The target is the citrate lyase acyl carrier protein from Spirochaetota, possibly just one domain of it: MEFIKSEAGSLESSDCLVSVEPSENFILEIVSTVDKQFHELIINDIKSTIEKFKNQHGISELPLKVKIEDRGALSFALKARVMTALSRSIKR

The starting binder is an antibody Fv, heavy-chain variable domain then light-chain variable domain: VH: QVQLQESGPGLVAPSQSLSITCTVSGFSLTRASVNWVRQPPGKGLEWLGMIRPNGGTSYNSALKSRLSISKDNSKSQVFLKMNSLHTDDTARYYCARKNDWGIDYWGQGTTVTVSS VL: DIVLTQSPASLSASVGETVTITCRASGNIIVNLAWYQQKQGKSPQLLVYYAVLRADGVPSRFSGSGSGTQYSLKINSLQPDDFGSYYCQHHGSRPTFGGGTKLEIK

Modelled complex:
């Protein structure tokens, strides 16, 4: 399976921008404006979404760099942006 | 259940080559990377290299000229070869499974002594 | 390549105490850091990944933190079973380990 560069979402308030690009190794970078007490929850939401995508496509290791720039997205929106960016990264 | 087991020569003379086989079970080599890590007696962990599901390899830059990692997916085996051994290569050698998040399963390791 | 410097190299503490082990990276590793526990004579085991997430089965008294070049592992309410060596590792194309921290329980 081949991947291409993709994006989903925005840097607007209460949203997040997810950027995806091909990488030799999996790299996850998360930058969030919300209080640190919520960071573990945000990371878990992102991890669960990435694992769901991997399961749906039979991928064992993700050869992508995933960057999330969060501006306070609700959990539902965060997961949707991550899934959309990952889906868009699949080369057709 | 995931298991990894190393099998190596035990004692090897300096200047010779080291060959270690890692036999895995409970997962497919097409779905996870296998890493090689060594630990000299009384010392810390040193990453040697890895082989990815697609067969791509990465190596410790200080050791790259002496290392070769390969695998046989159908036999569930990963192979480490190290040339031009020195006494400093005496260590416990581990193979370990990596996923996207870390090294989650380790073999028990095999001790290799480089001595004349 | 990234060099990881762990401190302290060794420490002793009593059961019930809280200890903190640190790992400093020579460059920004973007929270891509894991912690491993190695009990004497045993293989290492993953404790924490992505700097802050506990591996399955790891008690909540273990917690990781940090960002950029500075990372820590905190062990609250030390138990006798927690003694051993602890290693940090960054993830990337050439992942390296820190030098280790030996934790001895008084």
């Amino acid at each position: 399976m081949e991947f291409i560069k993709s994006e989903a979402g925005s840097l607007e308030s209460s949203d997040c921008l997810v950027s995806v690009e091909p990488s030799e190794n999996f790299i996850l970078e998360i930058v969030s404006t919300v209080d640190k007490q919520f960071h573990e929850l945000i990371i878990n939401d992102i991890k669960s979404t990435i694992e769901k995508f991997k399961n749906q496509h039979g991928i064992s290791e993700l050869p992508l760099k995933v960057k999330i720039e969060d501006r306070g997205a609700l959990s539902f929106a965060l997961k949707a942006r991550v899934m959309t960016a990952l889906s868009r990264s699949i080369k057709r | 259940q995931v298991q990894l087991q190393e099998s190596g020569p035990g004692l090897v003379a300096p200047s010779q080559s080291l060959s270690i086989t890692c036999t895995v079970s409970g997962f497919s080599l097409t779905r996870a990377s296998v890493n090689w890590v060594r630990q000299p007696p009384g010392k810390g962990l040193e990453w040697l290299g890895m082989i990815r599901p697609n067969g791509g390899t990465s190596y410790n830059s200080a050791l790259k000229s002496r290392l070769s990692i390969s695998k046989d997916n159908s036999k569930s085996q990963v192979f480490l070869k190290m040339n031009s051994l020195h006494t400093d290569d005496t260590a416990r050698y581990y193979c370990a499974r990596k996923n996207d998040w870390g090294i989650d399963y380790w073999g028990q390791g095999t001790t290799v002594t480089v001595s004349s | 390549d990234i060099v990881l410097t762990q401190s302290p190299a060794s420490l002793s503490a009593s059961v019930g105490e809280t200890v903190t082990i640190t790992c400093r990276a020579s460059g920004n590793i973007i929270v891509n850091l894991a912690w491993y526990q190695q009990k004497q004579g045993k293989s290492p085991q993953l404790l924490v990944y992505y700097a802050v997430l506990r591996a399955d089965g790891v008690p909540s008294r273990f917690s990781g933190s940090g960002s950029g070049t500075q990372y820590s592992l905190k062990i609250n309410s030390l138990q006798p079973d927690d003694f051993g060596s602890y290693y940090c590792q960054h993830h990337g194309s050439r992942p390296t380990f820190g030098g280790g921290t030996k934790l001895e329980i008084k």

Numbering runs sequentially along each chain shown. All the structures here are computed models, and every change in binding is a prediction, not a measurement.

The site on the target combines a greasy strand (I27, L28, I30, V31, with F26 beside it), helices carrying I43, K47, I50, E51 and K54, and loops holding E24, N25, S60, E61 and L62. Acidic residues are plentiful, with lysines among them.

In the starting model, heavy-chain R52 and K98 form salt bridges with the target's E24 and E61. Heavy-chain D100 pairs with K54, and heavy-chain W101 lies on F26, L28 and K47 while hydrogen-bonding to E51. Heavy-chain S33 also bonds to E61. On the light chain, I30 rests on E29, Y49 on K47, and Y50 and L53 on the strand and helix around I43.

## Light-chain S93->D

What happens when a small polar residue in CDR-L3 becomes acidic? Predicted affinity stays about the same, so the starting design remains the reference. S93 only grazes the target's E24 and N25, whereas D93 hydrogen-bonds to N25. Light-chain N32 also gains a bond to the backbone of L28. Placing a negative charge near E24 may offset the new bonds.

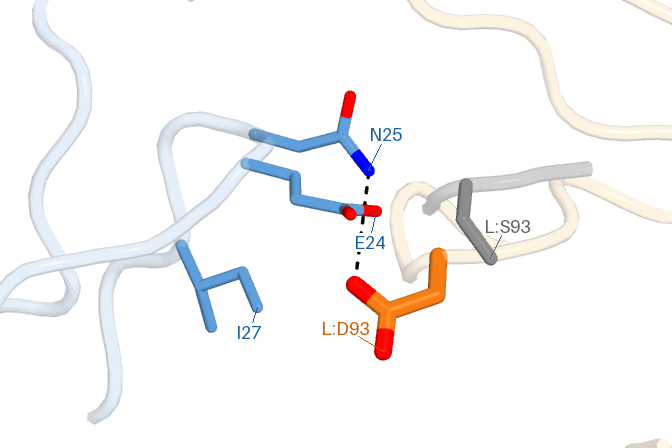
Light-chain S93->D near the target's E24, N25 and I27, with the old side chain gray, the new one orange and the target blue. Throughout, dashed lines are the polar contacts of just the one model drawn; the text counts only contacts that most of the models share.

## Heavy-chain R31->P

Can CDR-H1 take a proline at position 31? This mutation is predicted to weaken binding, and the reference stays as it was. The backbone of R31 hydrogen-bonds to the target's S60. P31 loses that bond and sits only loosely near S60 and E61, while heavy-chain P53 loses its packing on E61. Proline's backbone is stiffer and has less to hydrogen-bond with, which probably explains the lost bond.

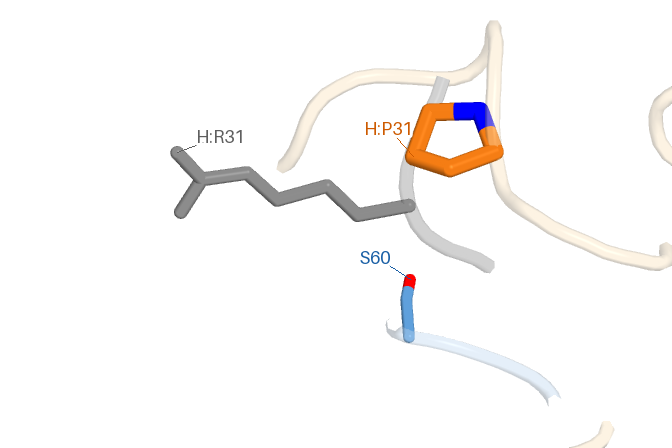
Heavy-chain R31->P beside the target's S60.

## Heavy-chain A32->S

Does adding one hydroxyl next door, still in CDR-H1, matter? The modelled interface improves, and S32 is carried into the new reference. The listed contacts do not explain why: A32 and S32 alike make only slight contact with the target's S60 and E61. A hydroxyl may simply suit these polar neighbours better than alanine's methyl group.

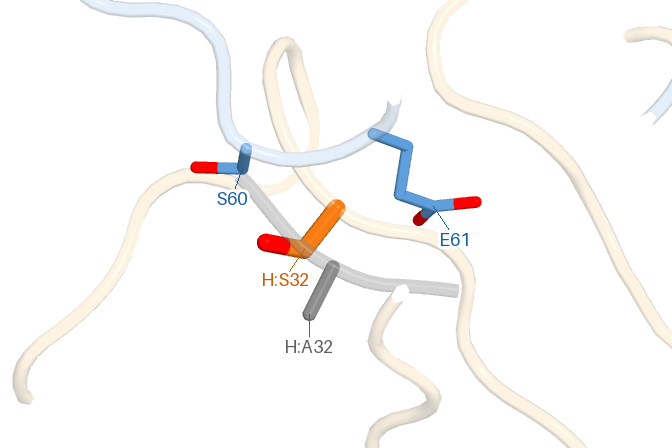
Heavy-chain A32->S beside the target's S60 and E61.

## Heavy-chain R31->L + light-chain P95->F

What if CDR-H1 swaps a charged side chain for a greasy one while CDR-L3 gains an aromatic ring? Together the mutations are predicted to be advantageous, and both enter the reference. In the previous reference, the R31 side chain bonds to the backbone of the target's G58 and packs on S60. L31 keeps the packing and bonds to S60 through its own backbone. F95 makes slight contact with N25, where P95 had no steady partner.

Elsewhere, heavy-chain K98 pairs with E61, heavy-chain W101 reaches I50, and light-chain N32 bonds to the backbone of L28. With two mutations made at once, neither can be given the credit.

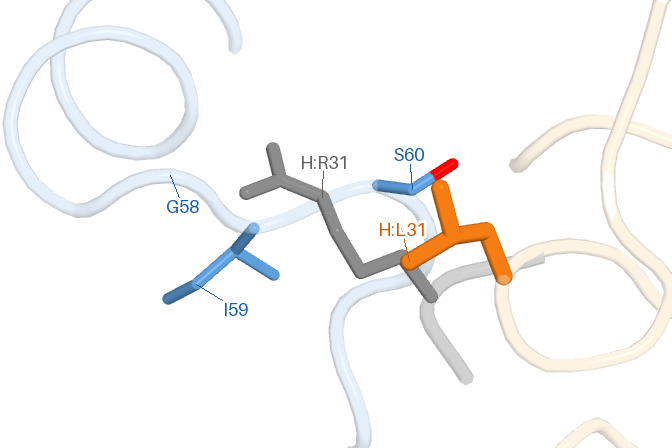
Heavy-chain R31->L near the target's G58, I59 and S60.

## Heavy-chain D100->K + light-chain F95->L

Can the charge at the centre of CDR-H3 be reversed while F95 in CDR-L3 is trimmed to leucine? The pair is far less likely to bind, by the model, and the reference is kept. D100 forms a salt bridge with the target's K54, bonds to the backbone of L62 and packs on F26 and E61, despite lying close to the acids E51 and E61. With the variant, the model cannot place the binder reliably, so no new contacts can be read. Lysine would face K54 with a like charge, a plausible cause, though the share due to F95->L is unknown.

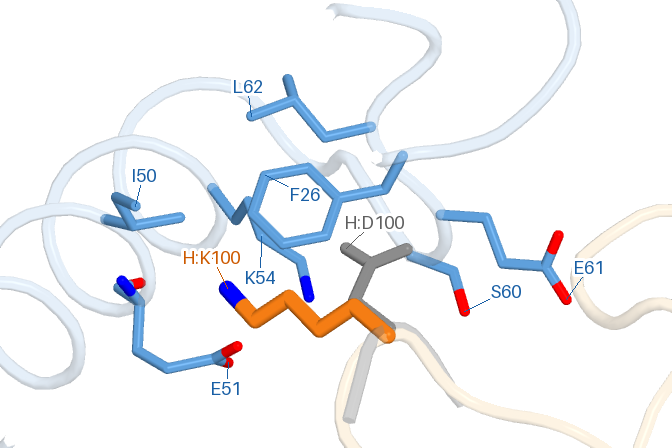
Heavy-chain D100->K, laid onto the pose of the reference, among the target's F26, I50, E51, K54, S60, E61 and L62.

## Heavy-chain W101->V + light-chain L53->S

How much depends on the bulk of W101 in CDR-H3 and L53 in CDR-L2? The modelled interface deteriorates sharply with both replaced, and neither is kept. W101 packs on the target's F26, L28, K47 and I50 and bonds to E51; V101 has no steady contact. L53 packs on E40 and I43, while S53 bonds to N44 instead. Light-chain Y50 also loses its bond to the backbone of L28. Valine is probably too small to replace the tryptophan, but the two mutations were not separated.

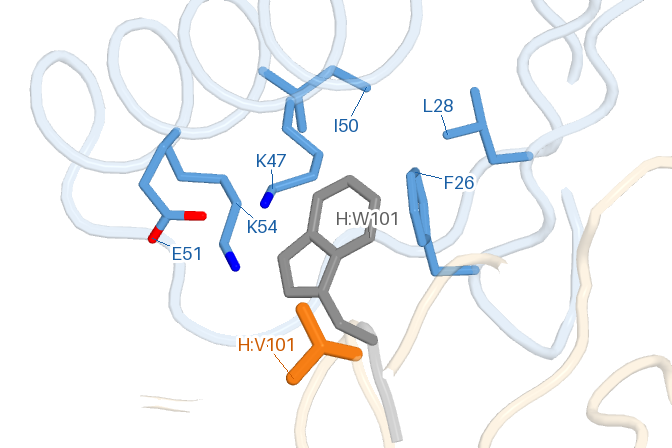
Heavy-chain W101->V among the target's F26, L28, K47, I50, E51 and K54.

## Light-chain I30->Y

Would an aromatic residue suit CDR-L1 where it meets the target's strand? Yes: the step is predicted to strengthen binding, and Y30 joins the reference. Binder I30 packs on the target's E29 and I30. Y30 packs on E29 and V31, and its backbone bonds with the backbone of target I30. This comes despite light-chain N32 and Y50 both losing bonds to the backbone of L28. The larger aromatic side chain may cover the strand better.

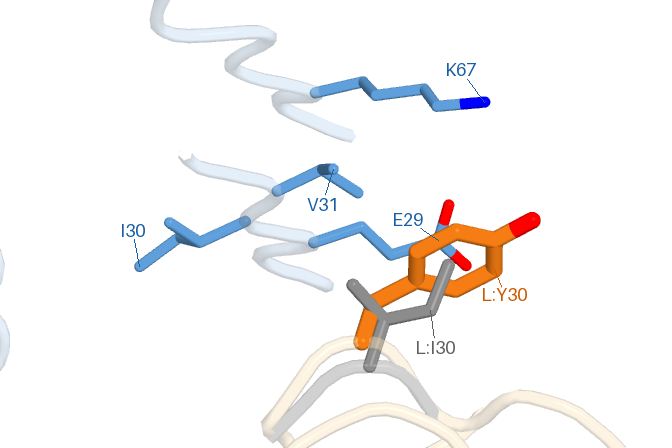
Light-chain I30->Y along the target's E29, I30, V31 and K67.

## Light-chain S93->D, in the new reference

Does the acidic swap in CDR-L3 behave differently now that its surroundings have changed? Predicted affinity again shows no real change, and S93 stays in the reference. S93 lies loosely near the target's N25 and I27; D93 bonds to N25, this time through its backbone. One more bond at this spot seems to count for little.

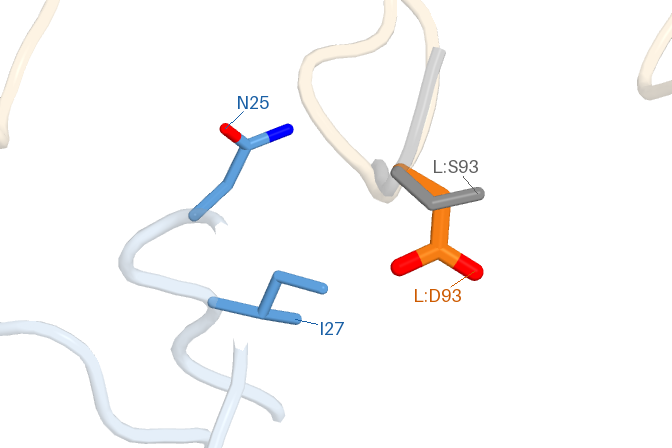
Light-chain S93->D near the target's N25 and I27, in the updated reference.

## Light-chain Y30->G

What remains if the CDR-L1 side chain is removed? The variant is less likely to bind, by the model, and Y30 is retained. G30 has no steady contact with the target, losing both the packing on E29 and V31 and the backbone bond with target I30. Light-chain V31, N32 and Y50 pick up contacts with L28 or I43, but heavy-chain L31 loses S60 and W101 loses F26. Glycine has no side chain to cover the strand, the likeliest reason.

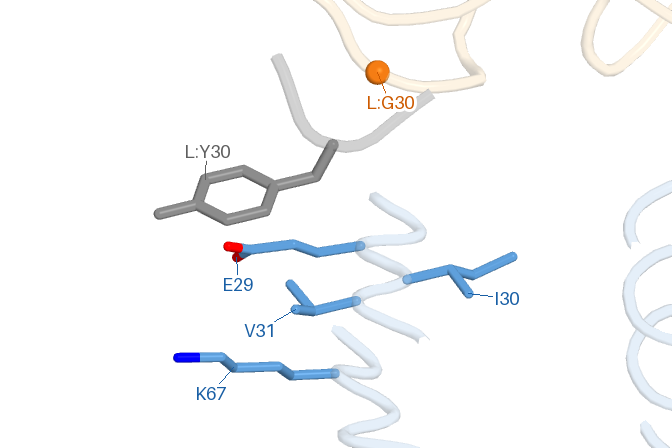
Light-chain Y30->G beside the target's E29, I30, V31 and K67.

## Light-chain S93->T

Does an extra methyl group at this CDR-L3 position help? The mutation is predicted to be tolerated, with affinity about level, and the reference does not change. S93 and T93 touch the target's N25 and I27 equally lightly. The two side chains are similar in size and polarity, so a similar result is unsurprising.

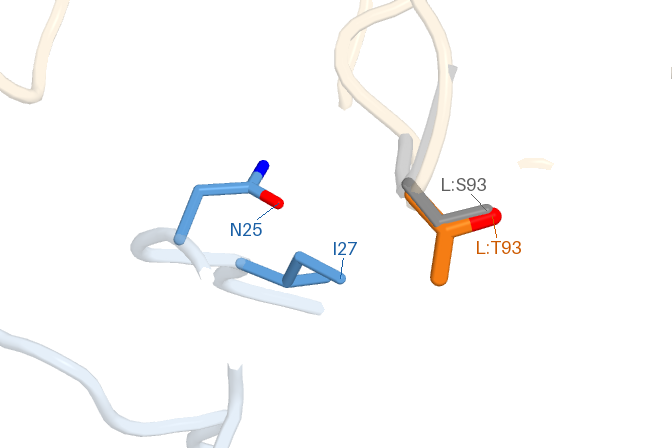
Light-chain S93->T near the target's N25 and I27.

## Heavy-chain S32->T

Can the CDR-H1 hydroxyl sit on a slightly larger side chain? The modelled interface holds steady, and S32 stays in the reference. Both residues lie at the margin of contact with the target's S60 and E61. Threonine keeps the hydroxyl, which may be why little changes.

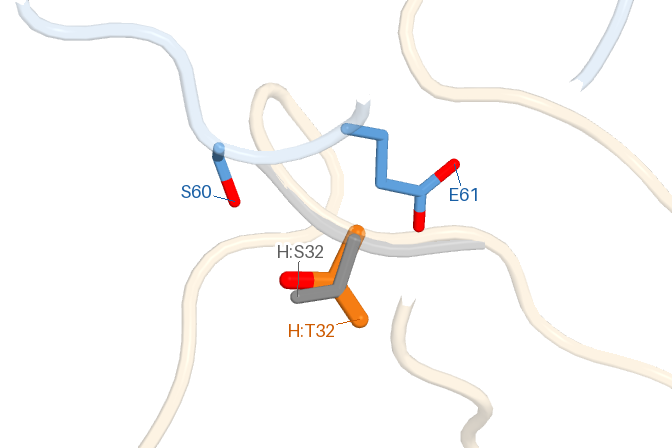
Heavy-chain S32->T beside the target's S60 and E61.

## Light-chain Y30->F

Is it tyrosine's hydroxyl or its ring that matters in CDR-L1? Removing the hydroxyl leaves predicted affinity essentially unchanged, and the reference keeps Y30. F30 packs on the target's E29 and V31 and retains the backbone bond with target I30, just as Y30 does. The ring therefore seems to matter more than the hydroxyl.

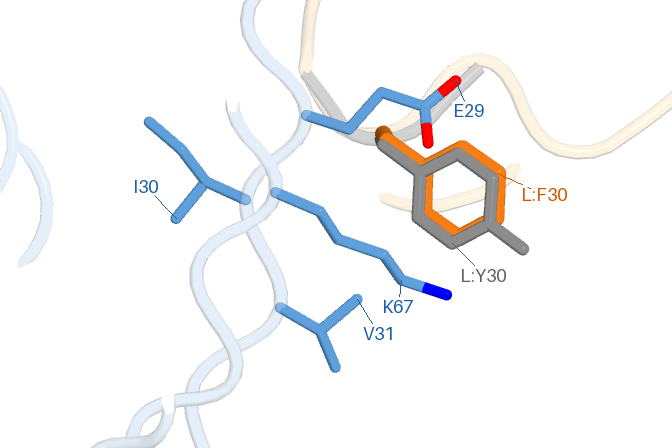
Light-chain Y30->F beside the target's E29, I30, V31 and K67.

## Heavy-chain L31->S

Does CDR-H1 need leucine's greasy side chain? Serine is predicted to be tolerated, with no clear gain or loss, so L31 remains. S31 gives up the packing on the target's S60 but keeps the backbone hydrogen bond to it. Light-chain Y50 also gains a bond to the backbone of L28. The preserved backbone bond may matter more here than the side chain.

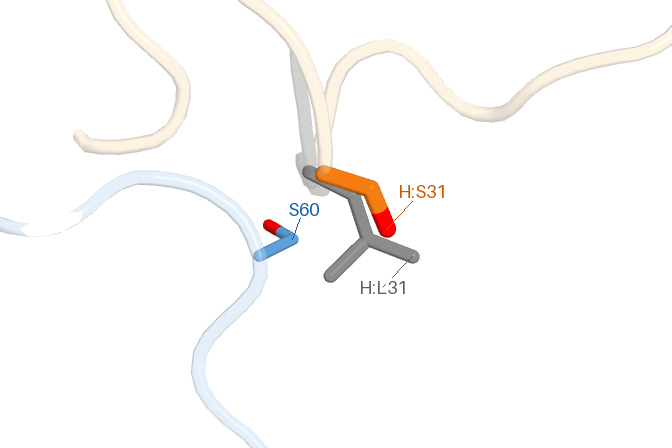
Heavy-chain L31->S beside the target's S60.

## Heavy-chain P53->Y

Would a large aromatic residue do more in CDR-H2? By the model, binding is no more and no less likely, and P53 is kept. Both P53 and Y53 pack on the target's E61. The extra size brings no new listed partner, which fits the flat result.

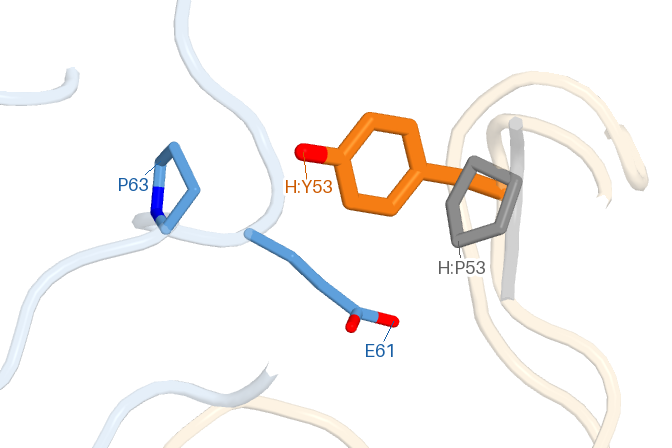
Heavy-chain P53->Y near the target's E61 and P63.

## Heavy-chain P53->I + light-chain F95->Y

What if CDR-H2 takes a branched greasy residue while the CDR-L3 ring gains a hydroxyl? The combination is predicted to bind about as well as the reference, which stands. I53 packs on the target's E61 as P53 does. Y95 loses the slight contact F95 had with N25, suggesting that this contact contributes little.

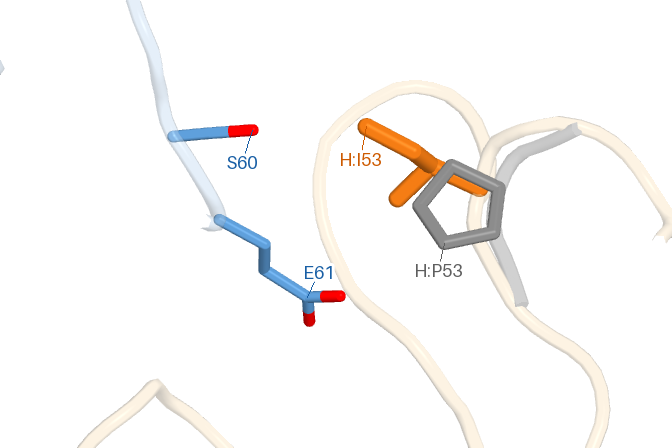
Heavy-chain P53->I near the target's S60 and E61.

## Light-chain V52->P

Can CDR-L2 accept a proline against the target's helix? Predicted affinity neither rises nor falls noticeably, and V52 stays. V52 packs on the target's E40; P52 packs on E40 and I43, and light-chain L53 also comes to rest on E40. The contacts do not show why this added packing brings no predicted benefit.

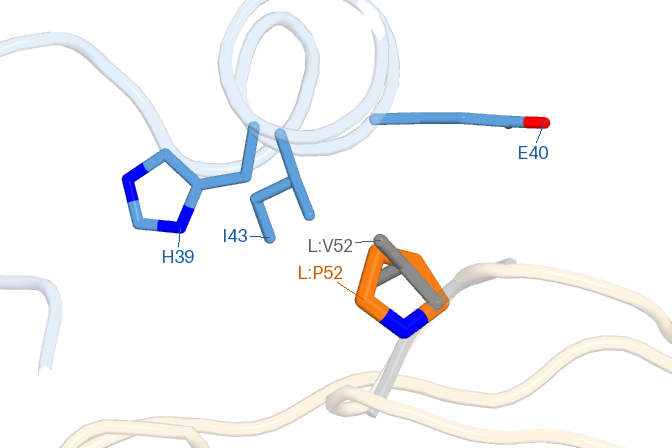
Light-chain V52->P beside the target's H39, E40 and I43.

## The overall best

The best design is the reference set by light-chain I30->Y. It carries heavy-chain R31->L and A32->S with light-chain I30->Y and P95->F, and is predicted to bind far better than the start: VH: QVQLQESGPGLVAPSQSLSITCTVSGFSLTLSSVNWVRQPPGKGLEWLGMIRPNGGTSYNSALKSRLSISKDNSKSQVFLKMNSLHTDDTARYYCARKNDWGIDYWGQGTTVTVSS VL: DIVLTQSPASLSASVGETVTITCRASGNIYVNLAWYQQKQGKSPQLLVYYAVLRADGVPSRFSGSGSGTQYSLKINSLQPDDFGSYYCQHHGSRFTFGGGTKLEIK

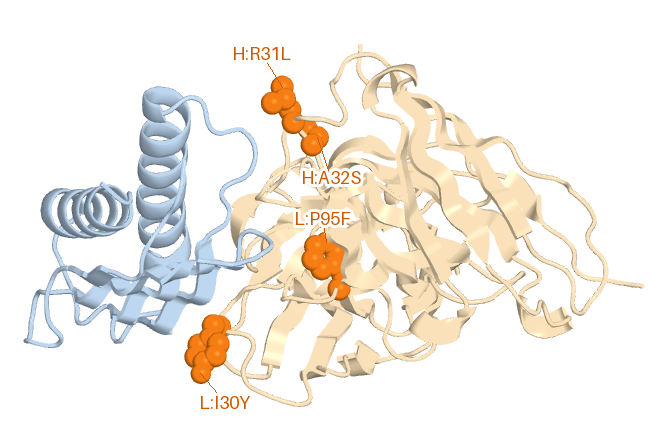
The whole final complex, with the target pale blue, the binder pale orange and the side chains that differ from the start shown as orange spheres.

## What this target wants from a binder

The predictions favor a CDR-H3 that combines charge with aromatic bulk. Heavy-chain D100 should stay acidic to pair with the target's K54, and heavy-chain W101 should stay large and aromatic over F26, L28, K47 and I50. Both lessons carry some doubt, since each was tested alongside a light-chain mutation. Basic residues at heavy-chain R52 and K98 suit the target's acidic E24 and E61, though neither position was varied.

At light-chain position 30, an aromatic ring is favored against the strand: tyrosine and phenylalanine perform alike, isoleucine less well, and glycine is best avoided. At heavy-chain position 31, avoid proline and keep a residue whose backbone can bond to S60; leucine and serine look equivalent. At heavy-chain position 32, a small hydroxyl residue is favored, with serine ahead of alanine and level with threonine.

Other positions appear forgiving. Light-chain S93 and V52 and heavy-chain P53 accept quite different side chains with little predicted effect, so they offer little leverage. The value of light-chain F95 remains open, because it was never changed alone.